A Minibinder Against an Rrf2 Family Protein

A surface that mixes exposed aromatic rings, arginines and a glycine-rich loop poses a chemical problem: a binder must cover nonpolar atoms while satisfying the charges and backbone groups beside them. The target here, an Rrf2 family putative transcriptional regulator from Desulfomonile tiedjei, presented such a surface. All structures and effects on binding were computed, and none was measured.

Target sequence: MLVTTAGRYALRALFDLAIHSNGKPVRIKDISTRQKISNRYLEQIFSKLFRAGLIRGRRGPSGGYVLAKEAQDITVADVVTAAEGSLQPAALTCITPDGDPSNGCELFEECMCRHVWNETRKVLFDYLNSVTLADLCNRASKKGNFSREACPGGQQMFRDS

Starting binder, 63 residues: YKEEIEILMNMGLSEDEAYEVFFRFQVRYYEESEEDEEDEEEFFRAFKKMAKKYGGNFRRFLQ

Computed backbone of the complex, before any changes:
């Protein structure tokens, strides 16, 4: 319903994959160590990303996982949706994941509040869909070291440059 | 890998469960490989052997 632990961890893990790959596969256990996500949970998250076509495997001693698409073609919405299933701010009884109002609520035509939740969902999706993995990677490259700051919290003293 | 997912689902797993089992198998298979080259037939045979061995009780396999 909201962006939960699964969505947050999925984004952190896929970002970690992206910044530590340089065209080379990244091992899941290395991501697990760097991000402090248990190996078992990380595999659960990555299976969903794999199913969504966001990562693929490479075999061998230097094997592991790579992005299945260019980082500029992967949005935060793609990642969170793969991990969570949907981006819904309210109960599903009145709103389906695709925004079809006819499926959920007998009072749907009479519910004045449903517009608020529909617009909130659209705003959330539009924003998350406007941010690419490449945008995150470019920001990290400017700083020179993302993993040392471990989700630096986005405090941008950096209004600047 | 579509065929592998269908095999797991035919053995009683939901689609989500099938992808989880397949992915974990793939991770272990790739980590244990000493070669960089893909051999789809070898992978598929190893997968079928795993599926036969666990016969639908894949949660025990992953525990």
């Amino acid at each position: 319903m909201l962006v939960t632990t699964a969505g947050r961890y999925a984004l952190r893990a896929l970002f970690d994959l992206a910044i530590h790959s340089n065209g080379k596969p990244v091992r899941i256990k290395d991501i697990s160590t760097r991000q402090k996500i248990s190996n078992r949970y990380l595999e659960q998250i990555f299976s969903k990303l794999f199913r969504a076509g966001l990562i693929r495997g490479r075999r061998g001693p230097s094997g592991g996982y790579v992005l299945a698409k260019e980082a500029q073609d992967i949005t935060v919405a793609d990642v969170v949706t793969a991990a969570e299933g949907s981006l819904q701010p309210a109960a599903l009884t009145c709103i389906t994941p695709d925004g079809d109002p006819s499926n959920g609520c007998e009072l749907f035509e009479e519910c004045m509040c449903r517009h608020v939740w529909n617009e909130t969902r659209k705003v959330l999706f539009d924003y998350l869909n406007s941010v690419t993995l490449a945008d995150l990677c470019n920001r990290a490259s400017k700083k020179g070291n993302f993993s040392r700051e471990a989700c630096p919290g986005g405090q941008q003293m950096f209004r600047d440059s | 890998y579509k065929e592998e997912i269908e095999i797991l689902m035919n053995m009683g797993l939901s689609e989500d469960e099938a992808y989880e089992v397949f992915f974990r198998f793939q991770v272990r298979y790739y980590e244990e490989s000493e070669e960089d080259e893909e051999d789809e037939e070898e992978f598929f045979r190893a997968f079928k052997k795993m599926a036969k061995k666990y016969g639908g009780n894949f949660r025990r396999f992953l525990q």

The binder's second helix lay against the target's F50 and Y65, and the acidic loop after that helix ran past the target's R59. Each round mutated the best design so far, called the parent.

Round 1 combined F23S and Y29A in the second helix. The binder's F23 had packed among the target's I28, E43, F46, S47, F50, I55 and Y65, while Y29 had hydrogen-bonded to and rested on the target's R59. With both mutations, predicted binding was severely compromised. No reliable complex emerged. Removing two large rings probably cost much buried surface, though their shares could not be separated.

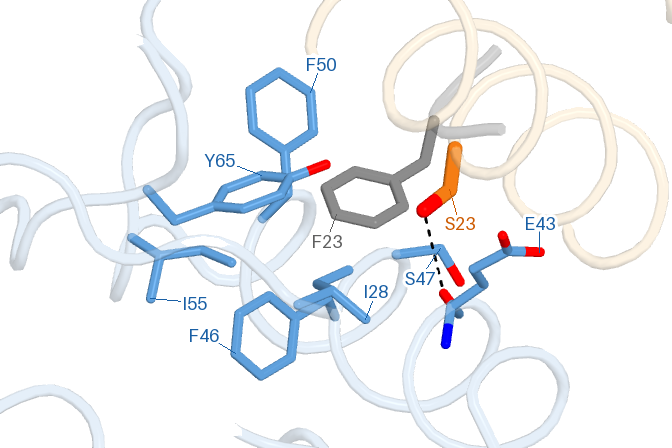
F23S among the target's I28, F46, F50, I55 and Y65, with the old side chain gray, the new one orange and target residues blue. These views use one predicted model apiece and draw its polar contacts as dashes; the text follows the consensus of the predictions, so the two can differ.

In round 2, the E38R variant replaced a loop glutamate that had only grazed the target's G57, R58 and R59. It was predicted to be a weaker binder than the parent. Its placement was uncertain, but a positive charge beside two target arginines plausibly caused repulsion.

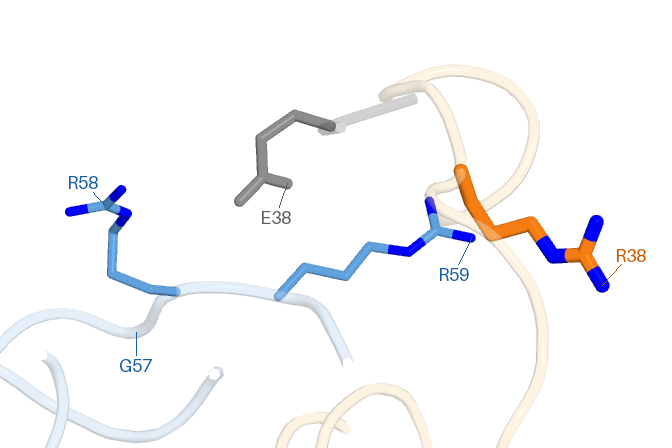
E38R, laid onto the parent's pose, near the target's G57, R58 and R59.

Round 3 made E15D in the second helix, where glutamate had packed against the target's R51 and formed a salt bridge with it. The modeled complex suggested essentially unchanged binding. Aspartate lost the packing but kept the salt bridge, so charge appeared to matter more than length. The parent was retained.

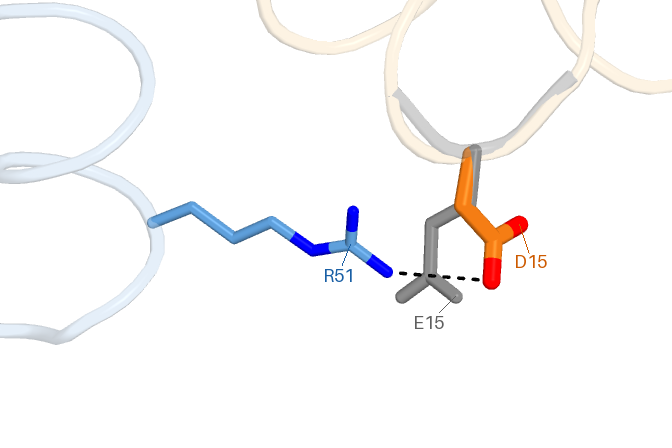
E15D beside the target's R51.

Round 4 concerned Q26V, at a helical glutamine that had packed on the target's Y65 and hydrogen-bonded to it. Predicted binding worsened. The variant could not be placed with confidence. Valine has no polar group to make that bond and suits helices less well, and either drawback could have contributed.

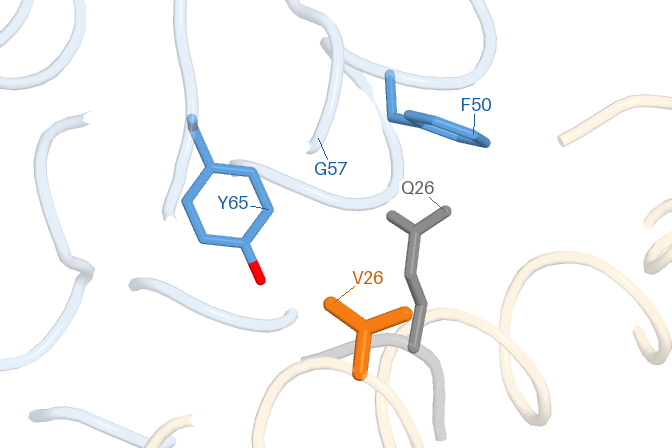
Q26V near the target's F50, G57 and Y65.

Round 5 paired S33D with D39R in the loop. The binder's S33 had hydrogen-bonded to and packed against the target's R59, which D39 only brushed. Together the mutations were expected to impair binding. No dependable pose resulted, leaving the altered serine contact and the reversed charge both as possible causes.

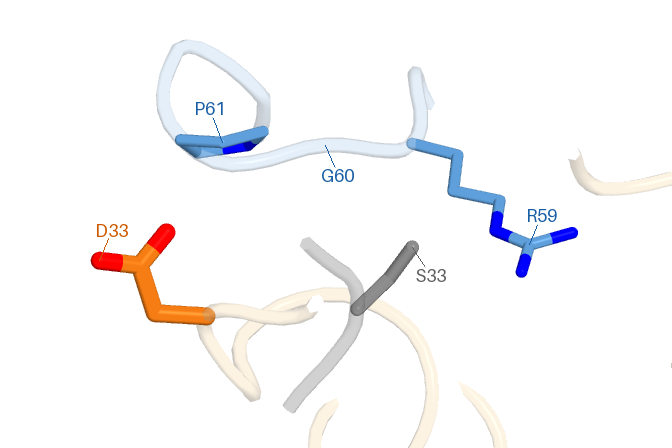
S33D, laid onto the parent's pose, near the target's R59, G60 and P61.

The Y30P variant of round 6 replaced a tyrosine that had lain across the target's G57, R58 and R59. It was a far weaker binder in the prediction, with no well-defined complex. Proline both removes the ring and lacks the backbone NH that a helix needs, so the contact and its support may have suffered together.

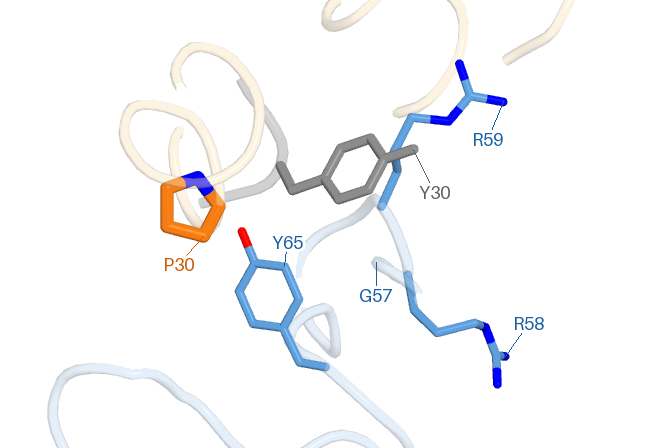
Y30P beside the target's G57, R58, R59 and Y65.

Round 7 introduced Y1M and E20L. The binder's terminal Y1 had packed on the target's F50, and its helical E20 had hydrogen-bonded to the target's Q44. Modeling suggested that the pair tightened binding, and this variant became the parent. M1 still touched F50 and L20 now packed on Q44, although the binder's R24 no longer packed on the target's R40. Leucine may have helped by removing a charge near the target's E43, but neither mutation was tested alone.

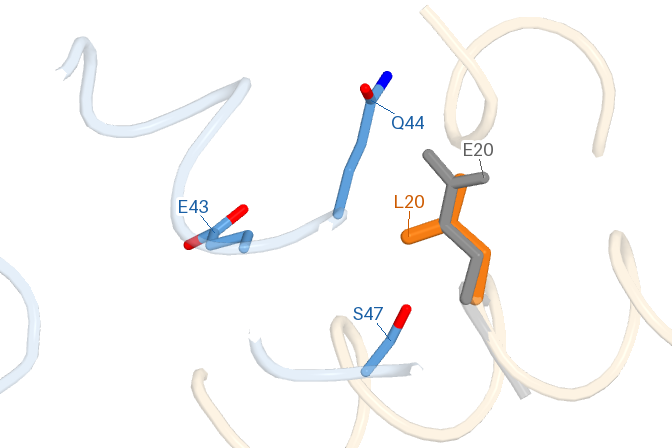
E20L near the target's E43, Q44 and S47.

Round 8 examined D36S with E38R. In the new parent's loop, D36 had lightly touched the target's R59 through S62, and E38 had packed on R59. Computed binding declined. S36 made no stable contact, R38 only skimmed R58 and R59, and the binder's Y29, S33 and E35 each lost an interaction with R59. As in round 2, a less acidic loop seemed a poorer partner for these arginines.

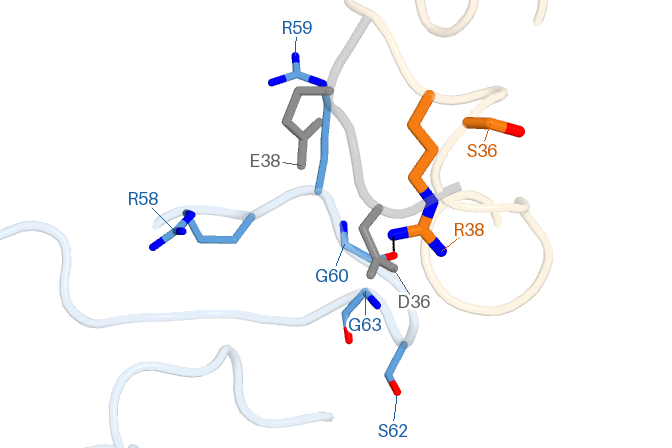
E38R and D36S near the target's R58, R59, G60 and S62, with the parent laid onto the new pose.

Round 9 combined L20Q and E37P. The binder's L20 had packed on the target's Q44, and the backbone of E37 had hydrogen-bonded to the target's R59. The two changes were predicted to compromise binding severely. No trustworthy pose was obtained. Proline may have distorted the loop as well as removing its charge, but the loss of leucine could also have mattered.

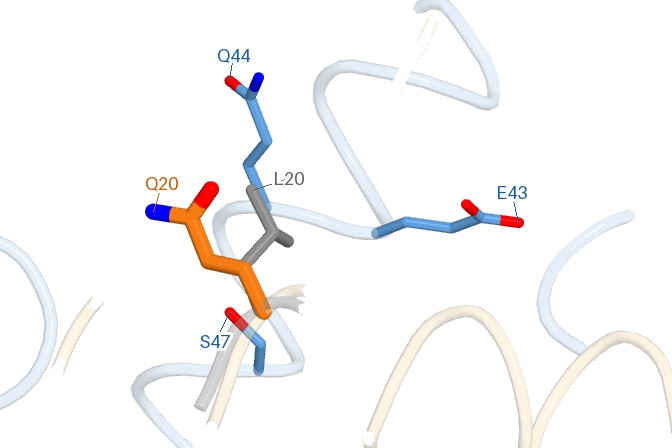
L20Q near the target's E43, Q44 and S47.

The round 10 variant carried E34R and E37D. The binder's E34 had just reached the target's P61, while E37 had made its backbone bond to R59. This was the weaker binder by prediction. R34 remained peripheral, D37 had no lasting contact, and the binder's S33, E35 and E38 each lost a contact with R59. The shorter acid or the added positive charge may have shifted the loop.

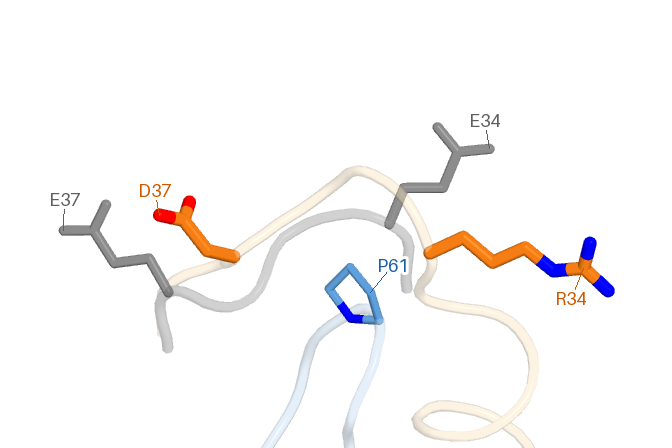
E37D and E34R, with the target's P61.

Round 11 made E35T and D36E. The binder's E35 had hydrogen-bonded through its backbone to the target's R59, and D36 had skimmed R59 through S62. The modeled complex pointed to tighter binding, and both mutations were carried forward. T35 and E36 made much the same contacts as before, and the binder's K2 replaced M1 against the target's F50. These contacts did not explain the gain.

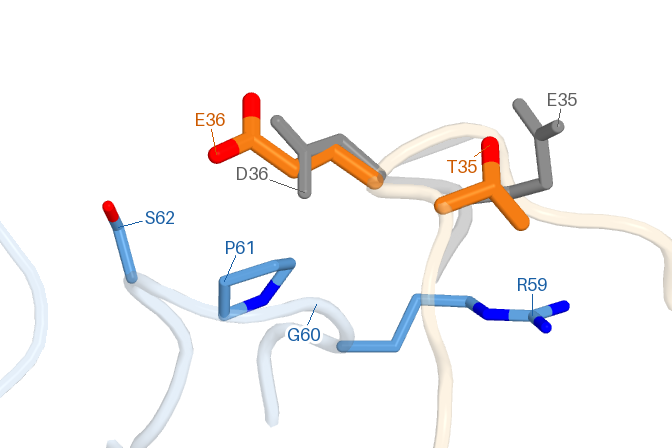
E35T and D36E beside the target's R59, G60, P61 and S62.

Round 12 tested E34K with the reversion E36D, at loop positions that had only grazed the target's R59 through S62. Predicted binding worsened. Both new residues stayed marginal, M1 displaced K2 on the target's F50, and the binder's R24 lost its hydrogen bond to the target's R40 and its packing on E43. A positive charge at position 34 may again have been unfavorable, though it was never introduced alone.

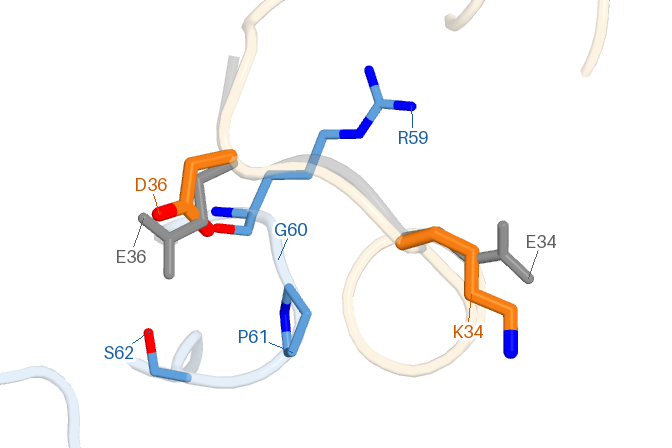
E36D and E34K beside the target's R59, G60, P61 and S62.

Round 13 joined S33L to R60Y. The binder's S33 had hydrogen-bonded to and packed on the target's R59, and its R60, in the fourth helix, had hardly touched the target's R40. The pair was expected to impair binding. Y60 stayed peripheral, and L33 packed on R59 without the hydrogen bond. The binder's D39 gained a backbone bond to R59, but Y30 and T35 lost theirs to the target's loop, suggesting a disturbed fit.

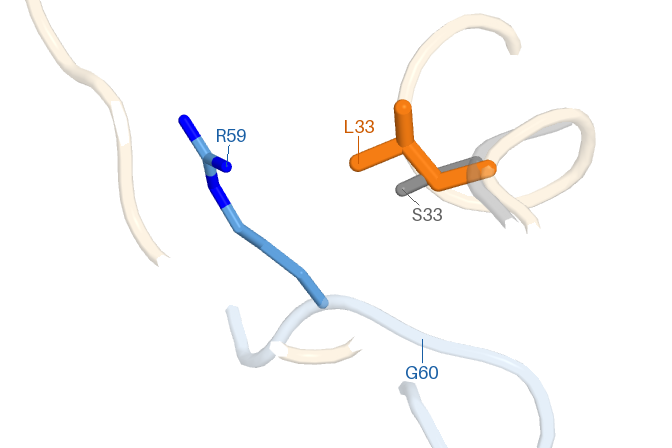
S33L beside the target's R59 and G60.

In round 14, F23I was built into the parent along with R60Y. The binder's F23 had filled the hydrophobic patch around the target's F46 and F50, while its R60 had brushed the target's R40. The variant was computed to be the weaker binder. Y60 again made little contact. I23 stayed on the patch but no longer reached the target's I28 or I55, suggesting that a smaller, branched side chain filled it incompletely, although R60Y may have contributed.

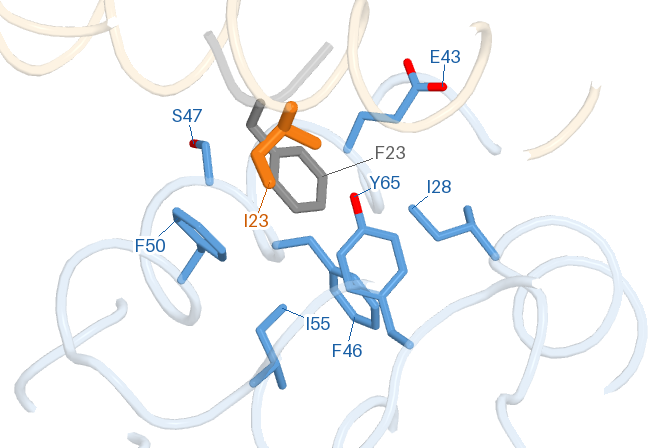
F23I among the target's I28, F46, F50, I55 and Y65.

Round 15 shortened two loop acids with E37D and E38D. E37 had bonded through its backbone to the target's R59, and E38 had packed on that arginine. Modeling suggested looser binding. D37 kept the backbone bond, but D38 scarcely reached R59. Because the charge was unchanged, side-chain length or loop conformation was the likelier cause.

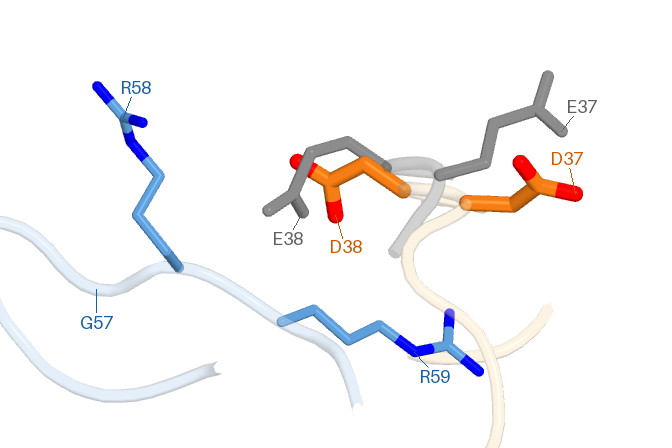
E38D and E37D near the target's G57, R58 and R59.

Round 16 concerned D39T alone, at a loop aspartate with only a glancing contact to the target's R59. Binding worsened in the prediction. T39 had no consistent contact, the binder's Y29 lost hold of R59, and Y30 lost its backbone bond with the target's G60. The aspartate may have helped indirectly, through its charge or by shaping the loop.

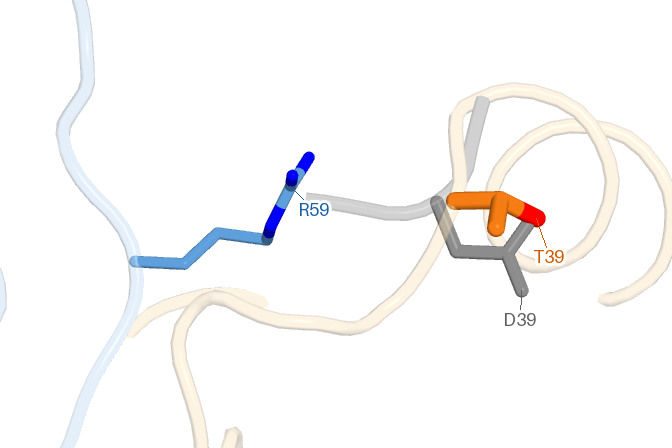
D39T near the target's R59.

Round 17 made S33N, changing only the serine that had hydrogen-bonded to and packed on the target's R59. Predicted binding was greatly compromised. N33 barely met R59 and G60, and the binder's Y30 and Q63 lost backbone bonds to the target's G60 and R40, respectively. Polarity was apparently not enough, and serine's small size and precise geometry probably mattered.

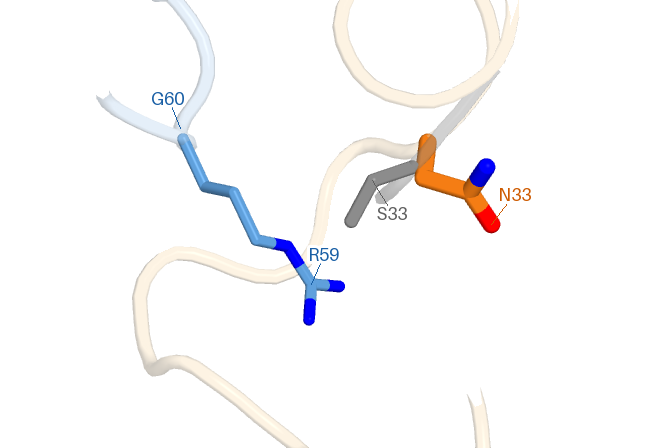
S33N beside the target's R59 and G60.

The Y19W variant of round 18 enlarged a ring in the second helix that had packed on the target's R51. It was predicted to be the stronger binder and became the parent. W19 packed on both F50 and R51, while the binder's K2 left F50. The broader indole probably covered the target's phenyl ring while still lying against the arginine.

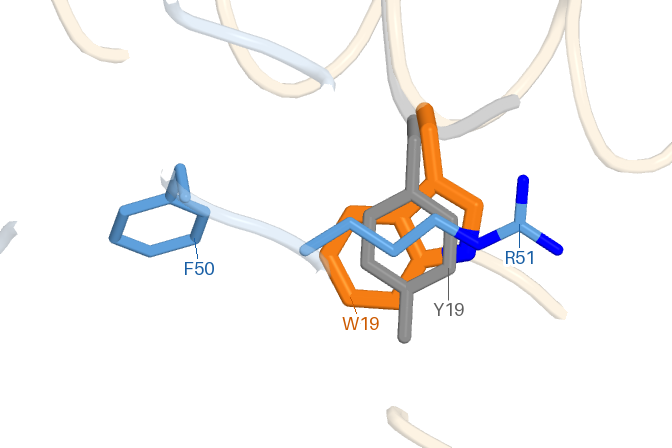
Y19W against the target's F50 and R51.

Round 19 combined S33A and R60K. The binder's S33 had kept its hydrogen bond and packing with the target's R59, and its R60 now bonded through the backbone to the target's R40. The modeled complex indicated looser binding. K60 preserved the backbone bond, whereas A33 packed on R59 without hydrogen-bonding, making the missing hydroxyl the likelier, though unproven, cause.

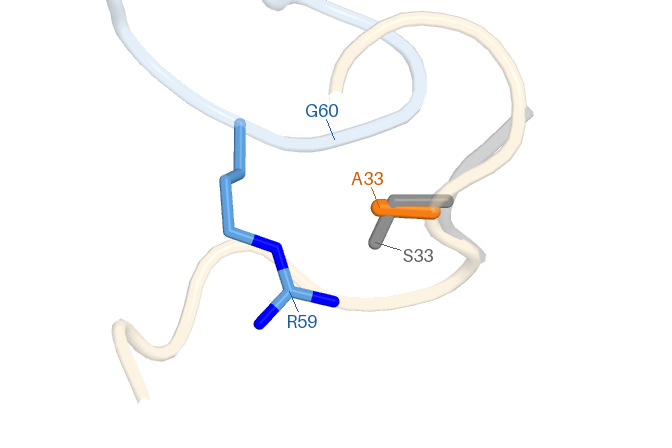
S33A beside the target's R59 and G60.

The best design was therefore that of round 18, carrying Y1M, Y19W, E20L, E35T and D36E. Its interface was modeled with confidence, and its predicted binding was far better than that of the start.

Final sequence: MKEEIEILMNMGLSEDEAWLVFFRFQVRYYEESETEEEDEEEFFRAFKKMAKKYGGNFRRFLQ

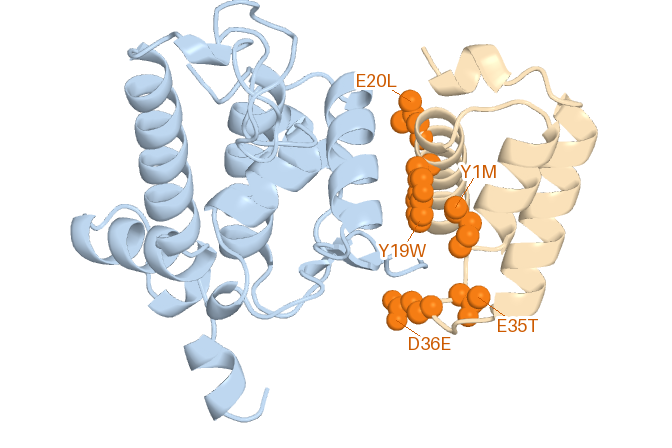
The final complex, with the target pale blue, the binder pale orange and side chains that differ from the start as orange spheres.

The predictions favored a helix that set large aromatic side chains on the target's hydrophobic surface: phenylalanine at binder position 23, tryptophan at 19 across the target's F50 and R51, and tyrosine at 30 along its G57 to R59. Around these, they favored glutamine at 26 for the target's Y65 and accepted either acid at 15 for its R51. Leucine at 20, against the target's Q44, was supported only in combination.

At the target's R59, the models favored serine at binder position 33, with Y29 and an acidic loop around it, preferably with glutamates at 37 and 38 and aspartate at 39. The changes to avoid, on this computed evidence, were smaller side chains at 23, replacement of S33, positive charges in that loop, and prolines in or beside the contacting helix.